# A nanobody against a DUF2147 domain-containing protein

The starting design is a 119-residue nanobody whose three CDR loops sit against strands and adjoining loops of a DUF2147 domain-containing protein from Sphingomonadaceae. All structures and binding outcomes here come from computation, not measurement.

Target: MTGYTWAGLGLAIAGMGAAMAAVPVRADTIHGTWENPTGDVRVLTQPCGEELCGKVTWASDLAKRDASAGGTPNLIGTSLLRNYRQTKPGHWRGNVFVPDLGDTYYSTIKQLDASRIKISGCILGGLLCKSQIWRKI

Starting binder: QVQLVESGGGLVQAGGSLRLSCAASGYTFSLKLMGWYRQAPGKERELVAGIALALDMTYYADSVKGRFTISRDNAKNTVYLQMNSLKPEDTAVYYCAASDSHNGPFNYWGQGTQVTVSS

Co-folded model of the target and the binder:
């Protein structure tokens, strides 16, 4: 098990040079169920007031054990994506809770297209970030 | 309360090496980040290197990448800055800093240690 690789949201080491596809997105396509790259966690994104929030709707047994070890014994229903505000079309800023680390990080979301979003967790005011691409299901 | 104490500064010739240490004491449980700033005379403080304590993720300013390495000793609440291939422009007071937030601002500061690189 890698250090801060939470099974669902584990911020994988992102390599330089990932292909960039800038597509127009609508705010209503950000709402729905998204699955992390390993397929261990599913998160429902929906409005929370004027913001965007995300809660766990399903997780694998491995993801549940890792979350419990990090201090989150009830992973289903846990708020992972917190208080995101849109900064421009297809872009949000907010906070991500990482259950296996028991902590919350500054985060951005960039919608790549209708079925893919890039979620980044950041430290040092955004100077150092790790990203994952989640897919809509 | 957190106290930070730097050591390891001094005079070194260009091309040489120094290792700075920063020992943290007090309520260190809350710390999320530690890092090194430097300030040359008449210049603003600049962040040189940082480390996220839980994630073991590191940051380096472009001016020091490949020459400086930040590391920590988990057992001692100590962070190190290994400075190799030193240049006269690295001459500065080096400050250890720490934060209870993953994003800053840094709320705890050491008193500083002088590093002087002669040609």

Numbering runs sequentially along each chain, with no antibody scheme. Binder L33, Y59 and F106 surround target L124, while binder L55 and M57 cover neighbouring side chains. Binder K32 pairs with target D103, and binder H102 and N103 hydrogen-bond to the target backbone at L124 and G125.

## CDR2 and the target's glycine loop

The first mutant combines L55D and Y59L. Binder L55 rests on target L101 and Y105, and binder Y59 on target L124 and L127. The sequence containing both is predicted to bind far more loosely. No reliable pose emerges, perhaps because a charge meets a hydrophobic patch just as an aromatic ring is lost. The starting design remains the current lead.

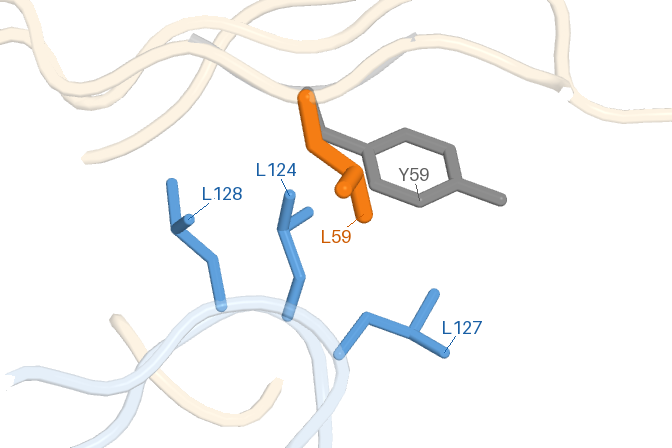
Y59L overlaid on the earlier pose, with the old side chain gray, the new one orange and target L124, L127 and L128 blue. Here and below, any dashes link polar atoms that lie close in one sampled model; the text counts only contacts that most of the models share.

A54R changes a residue with no steady contact, and N103D one that touches target I123 and hydrogen-bonds to G125. Introduced together, they are a predicted improvement for binding, and this mutant becomes the current lead. Binder D103 hydrogen-bonds to the backbone of target L124 and G125, R54 grazes target L101, and D56 gains a backbone hydrogen bond to target K130. A carboxylate may suit the loop's backbone amides, though neither substitution is tested alone.

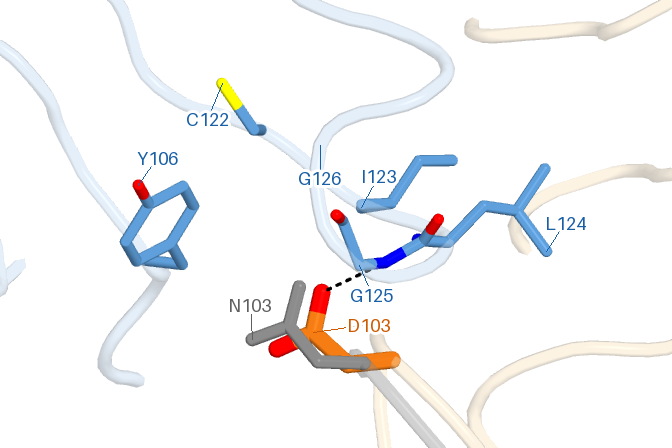
N103D beside target Y106 and C122 through G126.

D56G and D103A replace the binder aspartates bonded to target K130 and the L124–G125 backbone. This variant is expected to bind much more weakly than the current lead. It cannot be placed with confidence, plausibly in part because alanine's side chain cannot hydrogen-bond to the loop.

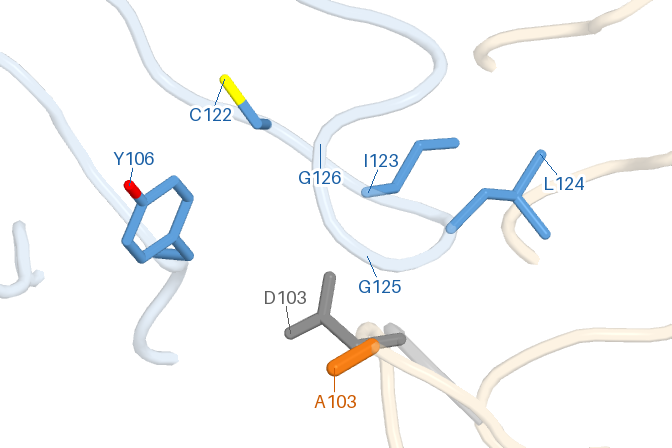
Binder D103A beside target Y106 and C122 through G126.

D56Q alters the partner of target K130, while Y59V replaces the ring lying on target L124 and L127. The prediction flags a possible affinity loss. V59 keeps both leucines, but Q56 has no steady partner, binder L47 leaves target L124, and binder M57 leaves target I123. The smaller valine may support the surrounding packing less well.

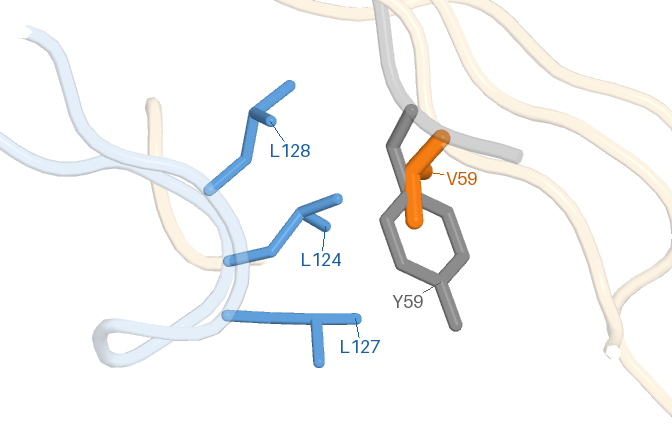
Y59V with target L124, L127 and L128.

## The surface from target L101 to L128

A52V enlarges a residue that only brushes target I123, and F106L changes a ring resting on target L124. In modelled binding, the variant is severely impaired. No dependable pose is found, so crowding at binder position 52 and poorer coverage of the leucine are only possibilities.

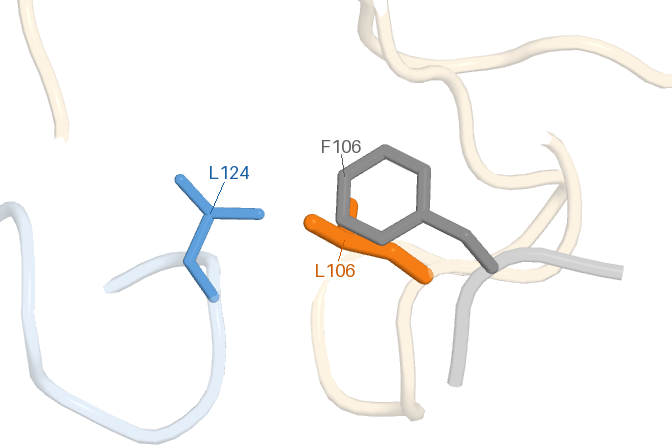
F106L next to target L124.

Next come L55F, at the contact with target L101 and Y105, and T58Y, at the edge of target L128. The variant is computed to engage the target less strongly than the current lead does. Both rings keep their predecessors' contacts, but binder D56 loses its bond to target K130. The added bulk may displace CDR2.

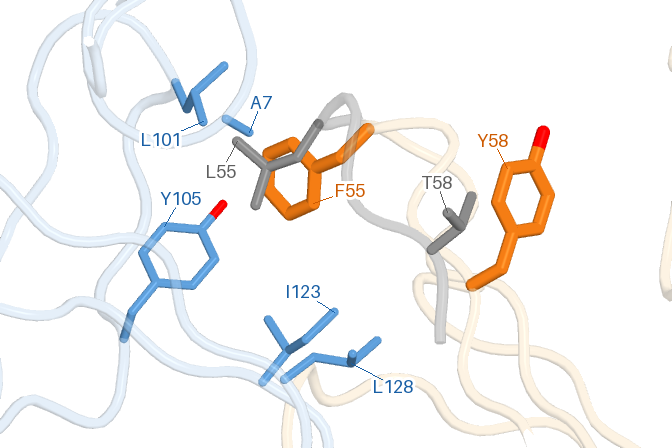
L55F and T58Y with target L101, Y105, I123 and L128.

L55Y revisits that contact, alongside H102F. Binder H102 hydrogen-bonds to target D103, Y105 and the L124 backbone, and leans on target I123. The sequence containing this pair is expected to bind far more loosely. It has no convincing pose. Phenylalanine lacks histidine's polar atoms, which may matter, as may bulk at position 55.

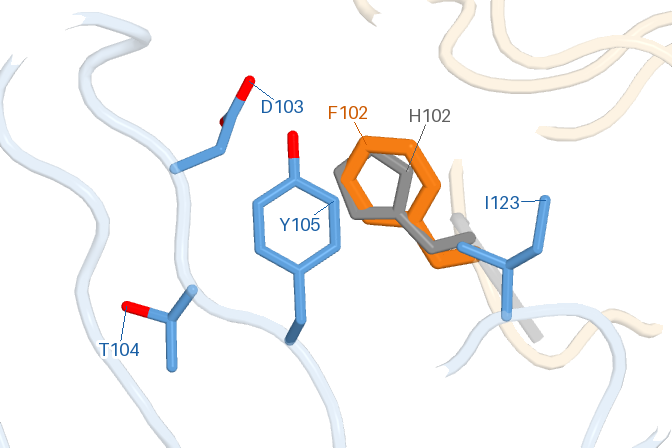
H102F among target D103, T104, Y105 and I123.

D56G and T58A trim the residue bonded to target K130 and the one skimming target L128. Together they are a neutral change for predicted binding, and the current lead stays. G56 loses the bond, while A58 still skims the leucine. The bond therefore seems dispensable, which casts suspicion on D103A and Y59V in the earlier mutants.

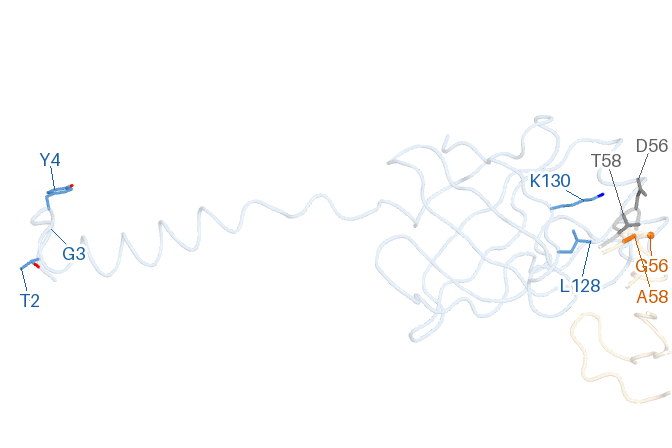
D56G and T58A with target T2, G3, Y4, L128 and K130.

K32Y and H102V replace the binder's salt-bridging and hydrogen-bonding partners of target D103. The variant is predicted to show much weaker binding than the current lead. No trustworthy pose results, consistent with the target aspartate needing polar or positive partners.

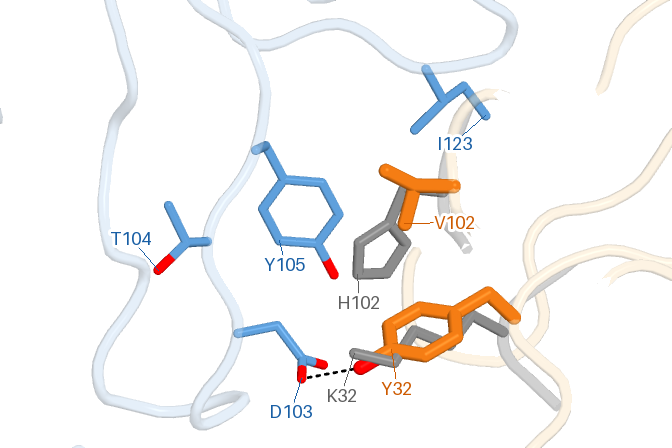
H102V and K32Y with target D103, T104, Y105 and I123.

R54G removes a side chain grazing target L101, and D103E lengthens the binder acid holding the L124–G125 backbone. The computed flag is a possible affinity loss. G54 still grazes the leucine. E103 keeps the hydrogen bonds but no longer packs against target G125, and binder L47 leaves target L124. Glutamate may be too long for a snug fit, though losing arginine could also contribute.

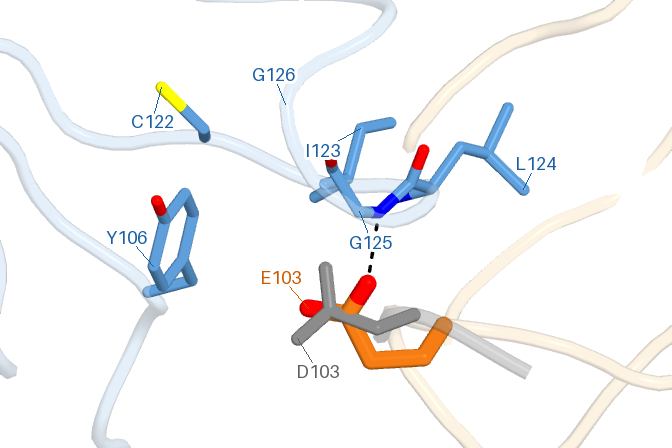
Binder D103E beside target Y106 and C122 through G126.

L55I reshapes the side chain on target L101 and Y105, while T58A shortens the one near target L128. Predicted binding is improved, and both substitutions enter the current lead. I55 touches only target Y105 and A58 stays peripheral, so the contacts do not explain the gain. Since T58A appeared in a neutral pair, isoleucine is the likelier contributor.

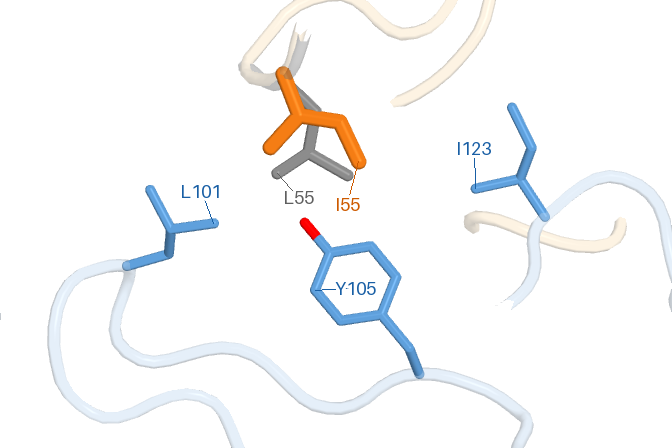
L55I with target L101, Y105 and I123.

## Around target L124 and D103

L33T and F106L change two binder residues that press on target L124. The variant is modelled to engage the target far less strongly than the current lead does. T33 keeps its contact, but L106 hardly reaches. Despite some new contacts nearby, binder H102 loses target D103, and binder D103 loses its bond to target L124. Thinner packing around the leucine probably lets CDR3 shift.

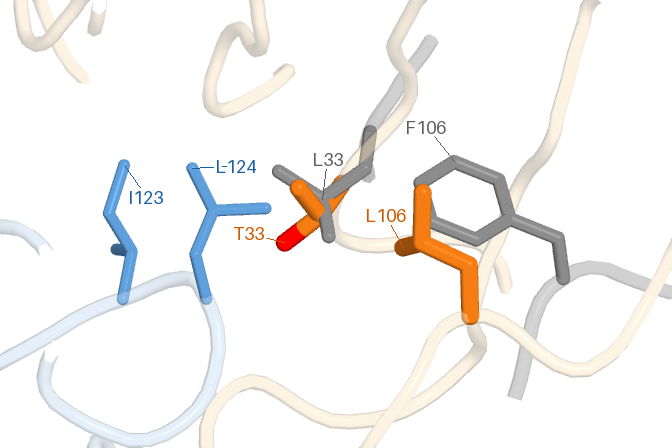
L33T and F106L with target I123 and L124.

L33A changes the same contact with target L124, and Y59P replaces the ring now spanning target L124, L127 and L128. The sequence containing them is predicted to bind much more loosely. Its placement is uncertain. Both substitutions remove hydrophobic surface, and proline may also distort the binder's strand.

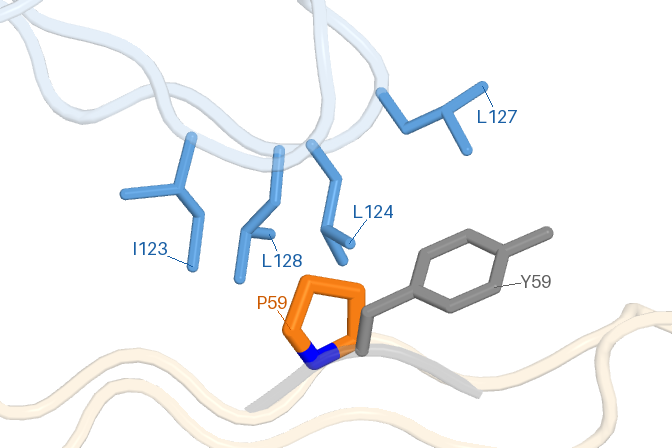
Y59P overlaid on the earlier pose, with target I123, L124, L127 and L128.

K32R exchanges the cation paired with target D103, and I55F the residue on target Y105. Introduced into this binder, they are a predicted setback. R32 keeps the salt bridge, and F55 reaches both target L101 and Y105, so the contacts offer no clear cause. As before, a ring may fit position 55 poorly.

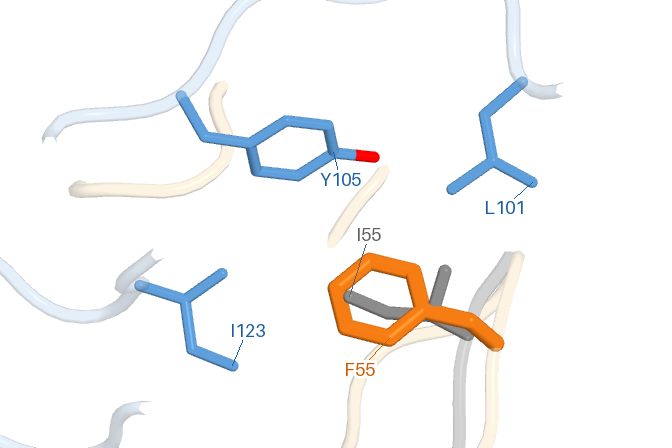
I55F with target L101, Y105 and I123.

A52G trims a residue brushing target I123. H102N replaces the histidine that hydrogen-bonds to target D103 and the L124 backbone and rests on target Y105. The variant is expected to show stronger binding, and it becomes the current lead. N102 keeps those bonds and touches target Y105 and I123. Binder K32 now also packs against target D103, although binder D103 loses its bond to target L124. Smaller side chains may allow closer seating, but their effects cannot be separated.

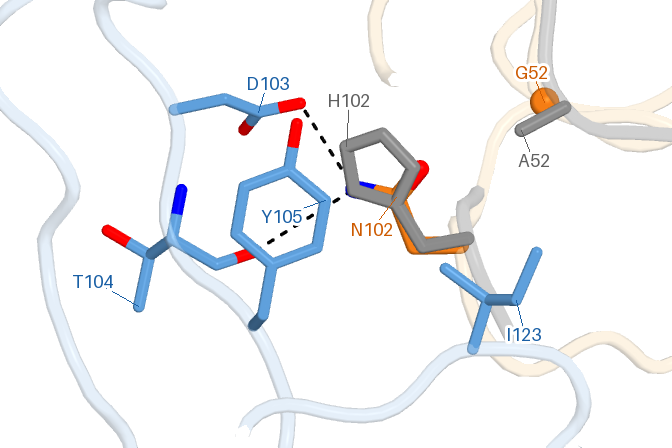
H102N and A52G with target D103, T104, Y105 and I123.

K32R and N102W enlarge two binder partners of target D103. The prediction flags a possible drop in affinity. The salt bridge and hydrogen bonds survive, but R32 no longer packs against the aspartate, binder L47 leaves target L124, and binder Y59 leaves target L128. Extra bulk may pry the surfaces apart.

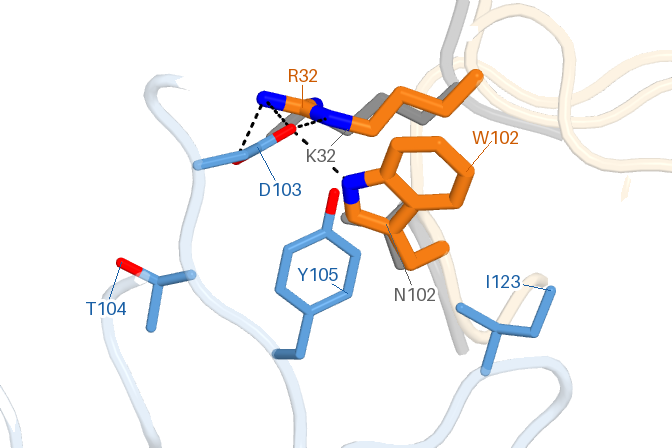
N102W and K32R with target D103, T104, Y105 and I123.

L33F changes the leucine on target I123 and L124, and F106R the ring on target L124. In computed binding, this variant is impaired. F33 retains only target L124, which R106 scarcely touches and binder L47 loses. Binder D103 gains contacts, but these apparently cannot make up for poorer hydrophobic enclosure.

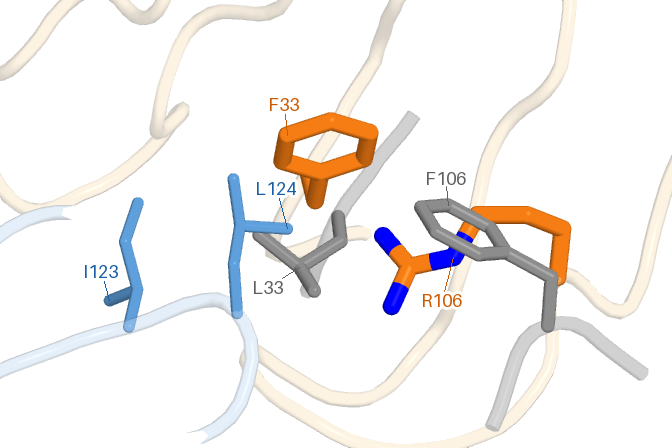
L33F and F106R with target I123 and L124.

## The whole interface

The best design carries A52G, A54R, L55I, T58A, H102N and N103D. It is predicted to bind far better than the start, with moderate confidence in the modelled interface.

Final binder: QVQLVESGGGLVQAGGSLRLSCAASGYTFSLKLMGWYRQAPGKERELVAGIGLRIDMAYYADSVKGRFTISRDNAKNTVYLQMNSLKPEDTAVYYCAASDSNDGPFNYWGQGTQVTVSS

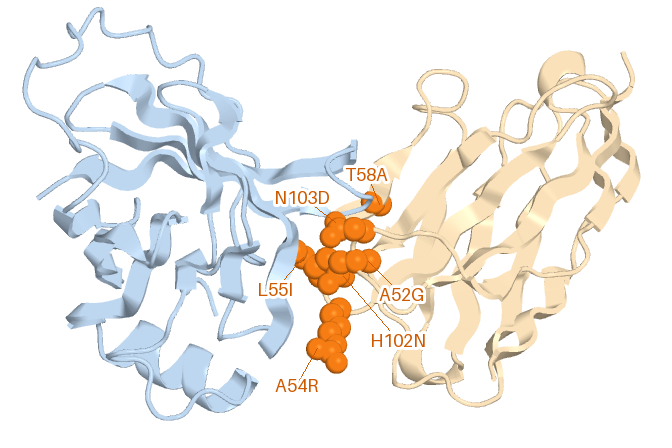
The final complex, with the target pale blue, the binder pale orange and side chains that differ from the start as orange spheres.

Because substitutions come in pairs, preferences at single positions are inferences. The predictions favor a hydrophobic enclosure for target L124, built from binder L33, L47, Y59 and F106, with aromatic rings at the last two. Beside it, binder M57 covers target I123 and L128 through K130, and aliphatic I55 meets target L101 and Y105 in the final model.

For target D103, they favor positive and compact polar partners: binder K32 and R54 both form salt bridges in the final model, and N102 adds a hydrogen bond. A short acid at binder position 103 suits the target backbone at G125, while positions 56 and 58 tolerate trimming. The predictions argue against rings at 55, bulky or nonpolar residues at 102, alanine or glutamate at binder 103, and smaller or charged side chains around target L124.